How does a small helical protein hold on to a surface where greasy side chains lie right beside charged ones? It has to cover the first without stripping water from the second, unless it offers a polar partner in return. Our target, a PAC domain-containing protein from a Deltaproteobacteria bacterium, poses this problem: I17, I19, F21, V108 and L110 share a site with E91 and K93.

The target sequence is: MTNANNDLNNLYLTTNIGIVFLDRQLCIRNFTPVIQKYFSLLNQDVGWPITHLARSFPYQNLMEDLEKVLKVFVPVKREVQLKDDRWCQLEIKTYKTTENHIEGAVLVLLDITEI

The starting binder, a 94-residue minibinder, is: EKTLAEMVEENLEIRPEDIEELRQALEAPDDPEARRAFRRERRKIRLALFRLLTEVAANDPDLEAVREAARLVQANPRFRALMRLFAERRRLLQ

Modelled complex:
């Protein structure tokens, strides 16, 4: 059994928590595989702006929320409806990788349809 | 400064009495009360993991901390006990 990969996949499959890391220009830095259930993200999208993918996401204010978090530094929490009557809890906040230096935004999604 | 292990422990919040409640609920696993207890605990653990992973990701964007947090969660004895109870209920209802 592959320890680290199997453990991570099991946790994500059990929870359906997706994560996308964006830099200060809202370009994609990294993401967890589960996020691909919500966005048509491919590894080749790393380094590119999330703009086109955000337009296809059913929540129309996503780009506005992303820009607001980076401008005002106040986290955004939403419950949004996805396709097929699924619901998702969405949280956007800044992240830091150096002491007190904001390097971008992280977008976290949790499927809450059955909650 | 909190270690990753401390963050996991603080955020999971799995209590022994919650585990015992689910164990007792397995006596009648399809009973409405048992269904409510398992749904409640599944919701609590999913939201706890959501908060944990959001906080961890905000402090380390290269996924290494997220992967380590997931490993620590899955190794946690109380989390393992909870997951076994979820699996046992699923088996009994098949």
């Amino acid at each position: 059994m592959t320890n680290a990969n199997n453990d991570l996949n099991n946790l994500y499959l059990t929870t359906n928590i997706g994560i996308v890391f964006l830099d200060r220009q809202l370009c994609i830095r990294n993401f967890t595989p589960v996020i691909q259930k919500y966005f048509s993200l491919l590894n080749q999208d790393v380094g590119w702006p999330i703009t086109h993918l955000a337009r296809s996401f059913p929540y129309q204010n996503l780009m506005e929320d992303l820009e607001k978090v980076l401008k005002v530094f106040v986290p955004v929490k939403r419950e949004v409806q996805l396709k097929d009557d699924r619901w998702c809890q969405l949280e956007i906040k800044t992240y830091k990788t150096t002491e007190n230096h904001i390097e971008g935004a992280v977008l976290v999604l949790l499927d809450i349809t059955e909650i | 400064e909190k270690t990753l292990a401390e963050m996991v422990e603080e955020n999971l919040e799995i209590r022994p009495e919650d585990i015992e409640e689910l164990r007792q609920a397995l006596e009648a696993p399809d009973d409405p009360e048992a269904r409510r207890a398992f749904r409640r605990e599944r919701r609590k653990i999913r939201l706890a993991l959501f908060r944990l992973l959001t906080e961890v990701a905000a402090n380390d964007p290269d996924l290494e901390a997220v992967r380590e947090a997931a490993r620590l969660v899955q190794a946690n004895p109380r989390f393992r006990a909870l997951m076994r109870l979820f699996a046992e209920r699923r088996r009994l209802l098949q």

All the complexes here are computer models, and every binding outcome is a prediction drawn from them, with nothing measured. The binder meets the target with helix 3, helix 4 and the loop between them. Each round alters the parent, the best design so far, and is compared with it.

## Round 1: positions 50 and 62

Does F50M/D62S bring stronger binding than the starting design has? Yes, the prediction is stronger binding. In helix 3, binder F50 lies against target Q89, E91 and V108 through L110. Methionine keeps these neighbours and adds L90, perhaps because a flexible chain follows the strands better than a rigid ring. In the loop, D62 has no lasting contact, while S62 grazes target F21. The binder also shifts, and its T54 gains a hydrogen bond to target E91. We cannot divide the credit, and both changes enter the parent.

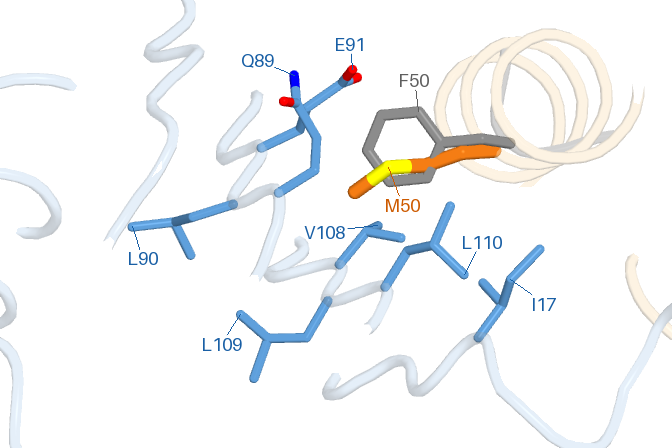
F50M near target Q89, E91, V108 and L110, with the old side chain gray, the new one orange and target residues blue. These views use one predicted model apiece and draw its polar contacts as dashes; the discussion ignores those that don't recur across predictions.

## Round 2: positions 54 and 74

Is binding impaired by T54R/Q74N? Yes, severely, according to the prediction. Binder T54, in helix 3, hydrogen-bonds to target E91 and rests on K93 and V108. Binder Q74, in helix 4, hydrogen-bonds to target N10. The variant cannot be placed reliably, so we have no new contacts to read. Arginine may be too long for threonine's space, and asparagine may fall short of N10. The parent stays.

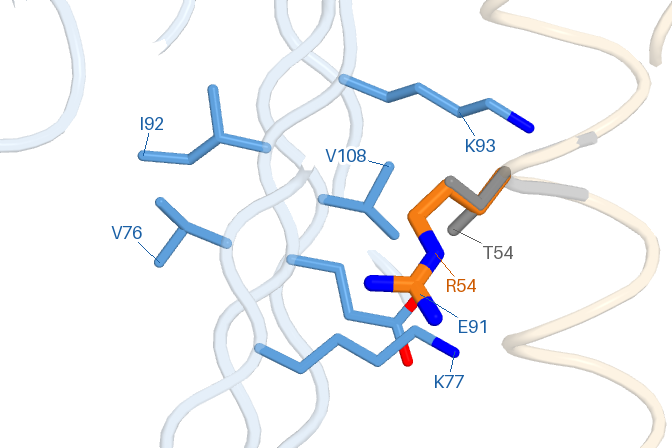
T54R near target E91, K93 and V108, with the variant overlaid on the parent's pose.

## Round 3: positions 43 and 57

Suppose we claim that R43D/A57K would impair recognition of the target. True? True, and the predicted loss is large. In the parent's helix 3, R43 touches target I115 and A57 sits against target F21. Again the variant finds no trustworthy position. Lysine would press a long, charged chain onto an aromatic surface, while aspartate reverses a charge near the target's acidic C-terminal stretch. Either could be responsible, and neither is kept.

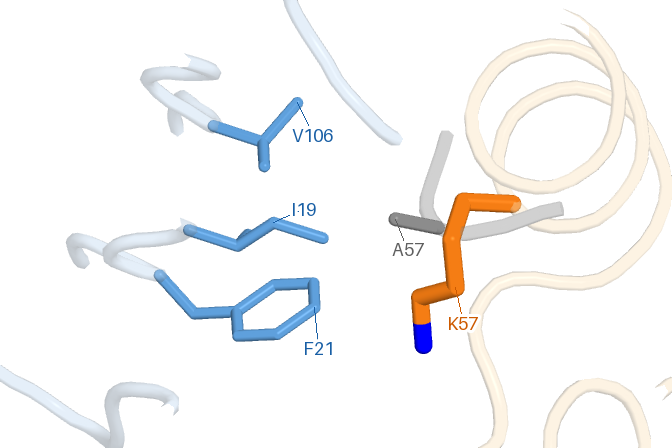
A57K beside target I19, F21 and V106.

## Round 4: positions 50 and 57

If M50R/A57W went into the binder, would the complex be more or less stable? Far less stable, the model says, and its arrangement is uncertain. Arginine puts a charge where binder M50 covers target V108 through L110. Tryptophan is hydrophobic, but much larger than the alanine facing target F21. With lysine also in a losing pair, we may suspect that position 57 has little room. We discard both changes.

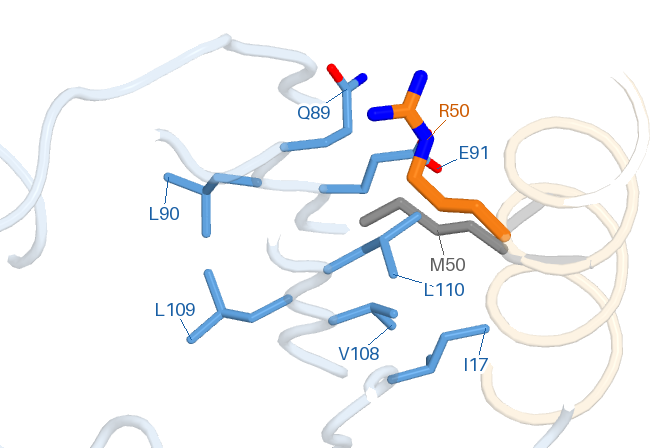
M50R near target E91, V108 and L110, shown with the variant superimposed on the parent's pose.

## Round 5: positions 49 and 61

Could you say whether the binder attaches better after L49F/P61G? Yes, it is predicted to attach better. In helix 3, L49 touches target L13, whereas F49 reaches I17. In the loop, P61 leans on target F21 and Y95, which glycine only brushes. Yet binder A58 gains a backbone hydrogen bond with target K96, and binder L63 settles on F21. Glycine's freedom plausibly lets the two backbones meet. Both changes carry forward.

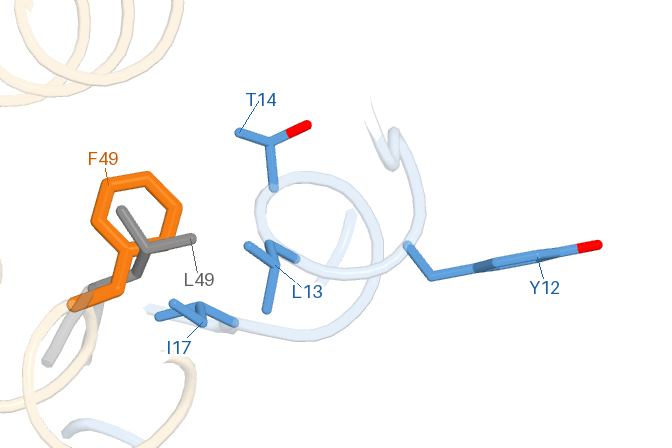
L49F among target Y12, L13, T14 and I17.

## Round 6: positions 60 and 74

Does D60F/Q74E strengthen binding? Yes, the modelled binding is stronger. At the end of helix 3, F60 skims target K96 and T97, just as D60 does. Binder Q74, by now only grazing target N9 and L11, becomes a glutamate grazing N9 and L13. Binder R46 even loses touch with target I115. These contacts do not explain the gain, but the pair joins the parent.

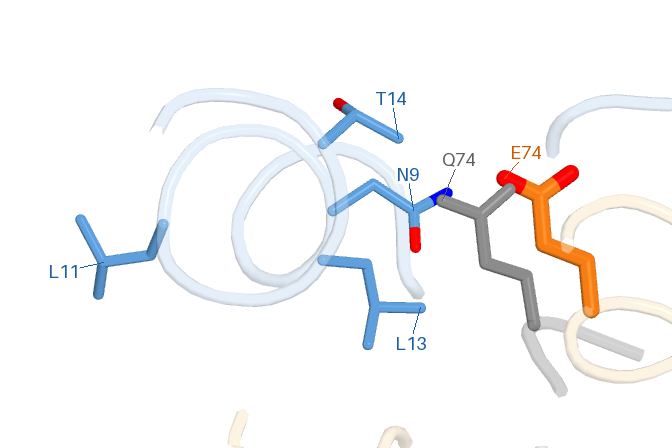
Q74E near target N9, L11, L13 and T14.

## Round 7: positions 60 and 74 again

Is binding impaired by F60L/E74P? Yes, the prediction has it impaired. Leucine makes the same faint contact with target K96 and T97 as phenylalanine. Proline trades E74's light touch on target N9 and L13 for contact with Y12, and binder R46 regains I115. Why the loss, then? The contacts do not say, though proline lacks a backbone NH and may disturb helix 4. We keep the parent.

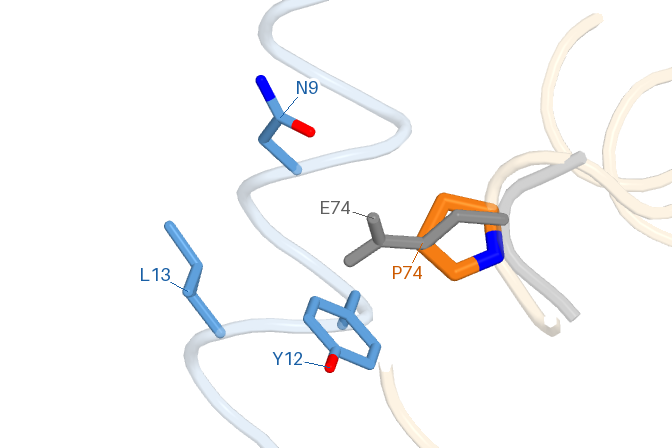
E74P beside target N9, Y12 and L13.

## Round 8: positions 54 and 63

T54Q/L63E would impair recognition: true or false? True, with a large predicted drop. Binder Q54 keeps threonine's contacts with target K93 and V108. At the start of helix 4, however, L63 covers target F21, N30 and F31, and glutamate leaves them for T32 alone. A carboxylate suits this aromatic patch poorly, making it the likelier cause. Still, both longer replacements for T54 accompany large losses, so glutamine is not cleared. Neither change stays.

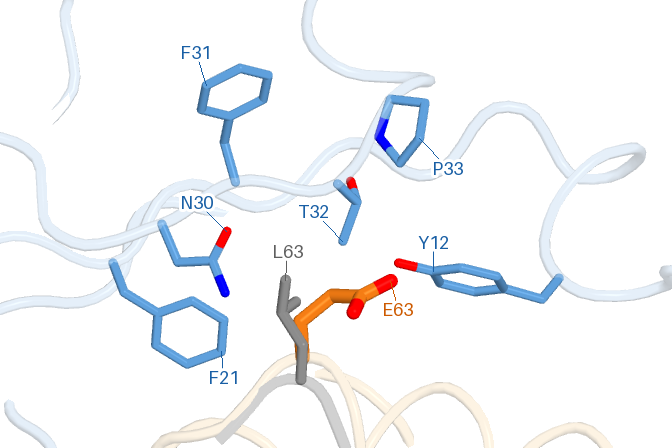
L63E near target F21, N30, F31 and T32.

## Round 9: positions 53 and 61

With L53M/G61A in the binder, would the complex be more or less stable? Less stable, by prediction. In helix 3, M53 touches target I17 as leucine does. In the loop, G61 now has its own backbone hydrogen bond with target K96. Alanine loses that bond and rests on Y95 and T97 instead, suggesting that even a methyl group hinders the close approach of the backbones. The parent is unchanged.

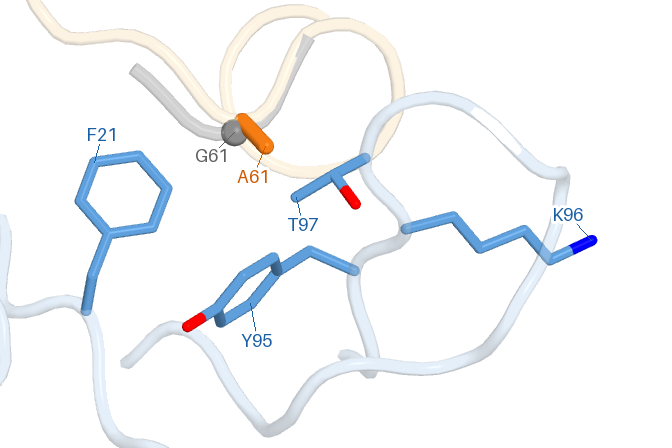
G61A beside target F21, Y95, K96 and T97.

## Round 10: positions 74 and 79

Would you say the binder attaches better after E74V/F79E? No, it is expected to attach less well. Valine lies against target D7 and L11, where E74 grazes N9 and L13. In helix 5, binder F79 covers target L13, but glutamate finds no lasting partner. The binder shifts, its F49 leaves L13 for L11 and T15, and its R46 bonds to the backbone of target T14. Uncovering L13 may cost more than these new contacts repay. Both changes are dropped.

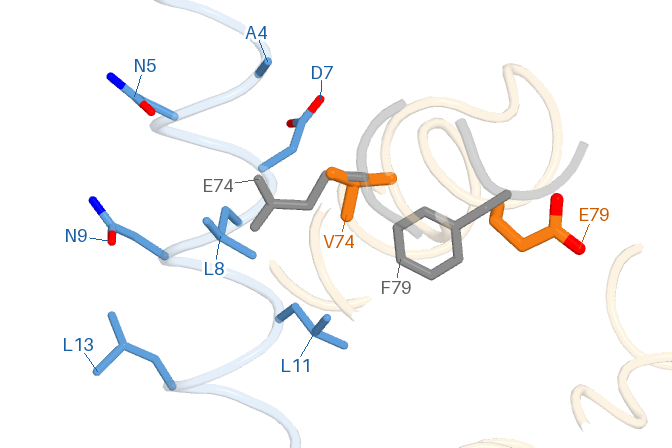
E74V and F79E near target D7, N9, L11 and L13.

## Round 11: positions 42 and 63

Does R42H/L63M bring stronger binding than the parent's? Yes, stronger binding is predicted. In helix 3, R42 touches target Y12, a contact histidine gives up. M63 retains leucine's hold on target F21, N30 and F31 and extends to T32. Unlike glutamate, methionine offers reach while staying nonpolar. Binder F49 also picks up target Y12, and binder L53 adds L13 and I19. The gain may come from this wider hydrophobic cover, and both changes are adopted.

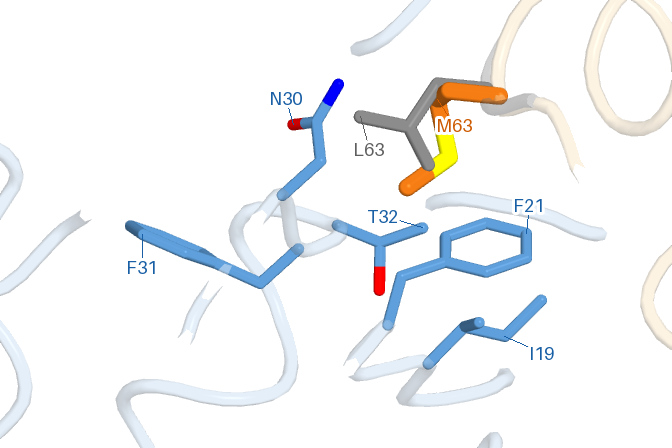
L63M against target I19, F21, N30, F31 and T32.

## Round 12: positions 70 and 79

Is binding impaired by A70Q/F79W? Yes, in the model it is. In helix 4, binder A70 nestles against target L11 and L13, whereas glutamine only brushes T14. Tryptophan at 79 touches target L13 in place of Y12. Binder H42 finds Y12, but F49 leaves it for I17, and L53 loses L13 and I19. The added bulk seems to displace the target's N-terminal segment. The parent stands.

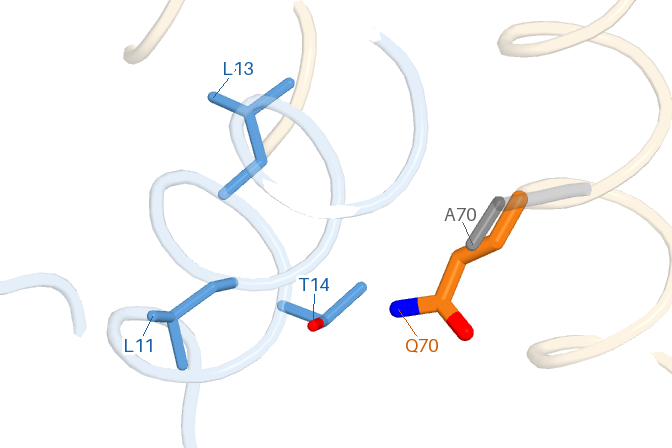
A70Q near target L11, L13 and T14.

## Round 13: positions 70 and 86

Is it true that A70Q/F86A would impair recognition? True, as computed. Binder Q70 again abandons target L11 and L13, this time grazing T15. In helix 5, alanine removes F86's faint contact with target Y12. Binder F49 loses Y12 and L13, and L53 loses L13. Seeing similar damage with a different companion points toward A70Q, without isolating it. We keep neither.

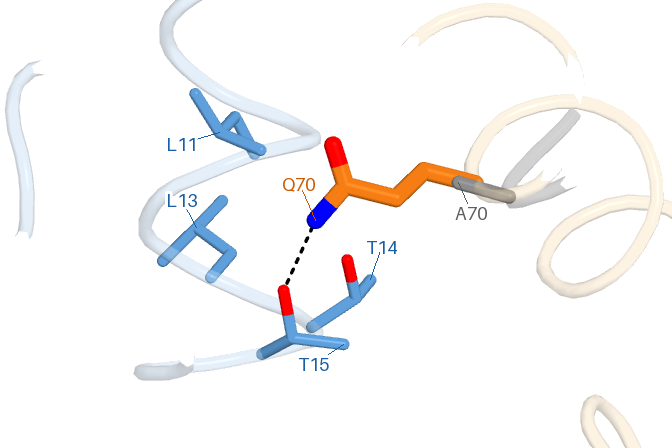
A70Q alongside target L11, L13, T14 and T15.

## Round 14: positions 70 and 74

If we put in A70M/E74R, is the complex more or less stable? The predicted complex is less stable. Like glutamine, binder M70 leaves target L11 and L13, so size may matter here more than polarity. In this parent, E74 lies on target L11 and Y12 and hydrogen-bonds to the backbone of Y12 and L13. A carboxylate can accept bonds from backbone NH groups; arginine cannot, and it makes no lasting contact. Binder F49 and L53 lose contacts too. The pair is set aside.

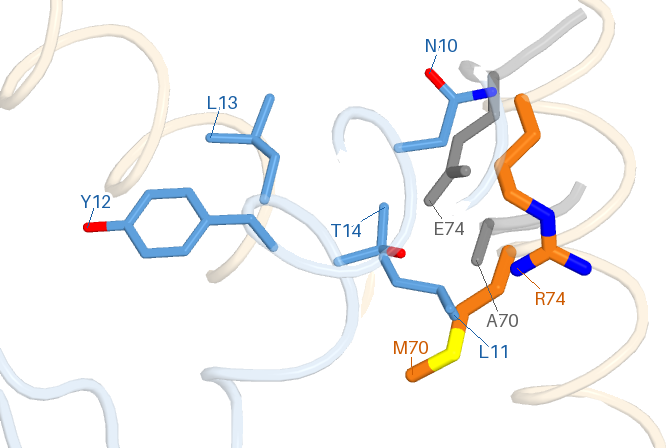
E74R and A70M near target L11, Y12, L13 and T14.

## Round 15: positions 51 and 86

Can you tell whether the binder attaches better after R51D/F86A? No, the prediction is that it attaches less well. In helix 3, R51 has no lasting target partner. Aspartate forms a salt bridge with target K77 but also approaches the negative E91, which may cancel the benefit. Binder A86 again loses target Y12, as does F49, while L53 leaves L13 and V66 leaves F21. Either change could be at fault, and the parent remains.

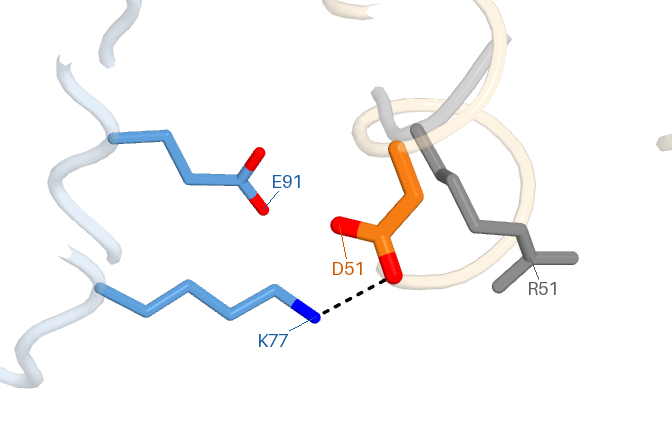
R51D near target K77 and E91.

## Round 16: positions 49 and 79

Does F49K/F79W strengthen binding? No, the modelled binding weakens. In the parent, binder F49 covers target Y12 and L13, and F79 also rests on Y12. Lysine touches only I17, and tryptophan has no steady partner. Binder L53 loses target L13 and I19, and A70 loses L13. The two phenylalanines appear to support a shared hydrophobic cluster. Neither change is retained.

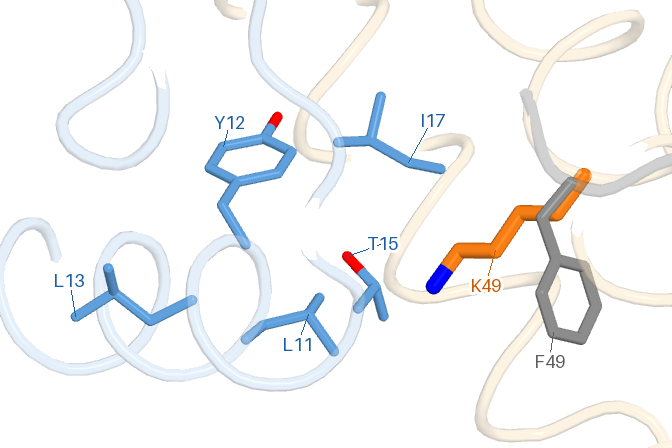
F49K among target L11, Y12, L13, T15 and I17.

## What this target wants

The best design comes from round 11 and carries R42H/L49F/M50-for-F50 in helix 3 together with D60F/P61G/D62S/L63M/Q74E. It is predicted to bind far better than the start, with a confidently modelled interface.

Its sequence is: EKTLAEMVEENLEIRPEDIEELRQALEAPDDPEARRAFRREHRKIRLAFMRLLTEVAANFGSMEAVREAARLVEANPRFRALMRLFAERRRLLQ

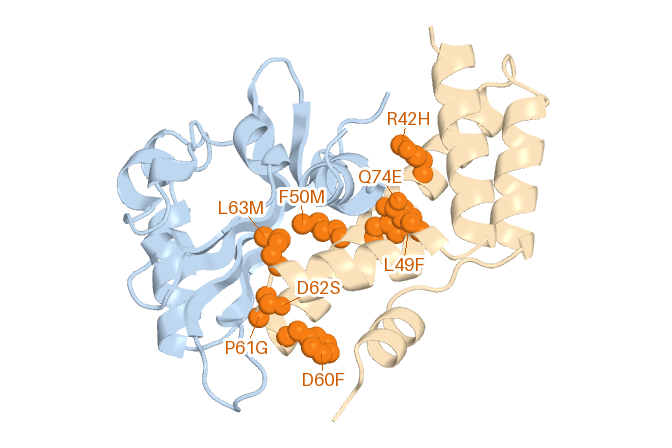
The final complex, with the target pale blue, the binder pale orange and side chains that differ from the start as orange spheres.

Since the changes come in pairs, each preference is an inference. The predictions favor flexible, nonpolar methionines at binder 50, over target V108 through L110, and at 63, over target F21 and F31. They favor binder F49, L53 and F79 gathered around target Y12, L13, I17 and I19. Compact side chains suit the close approaches: binder T54 by target V108, A57 by F21, and A70 by L11 and L13.

Polar contacts frame this core. The models favor binder G61 bonding to the backbone of target K96, and binder E74 bonding to that of Y12 and L13. Binder R43 pairs with target E79 and E114, and binder E55 with target K93.

The predictions argue against charge at binder 49, 50, 57, 63 or 79, extra bulk at 54, 57 or 70, and proline within helix 4. They also give no reason to pursue a new salt bridge that brings a like charge close to target E91.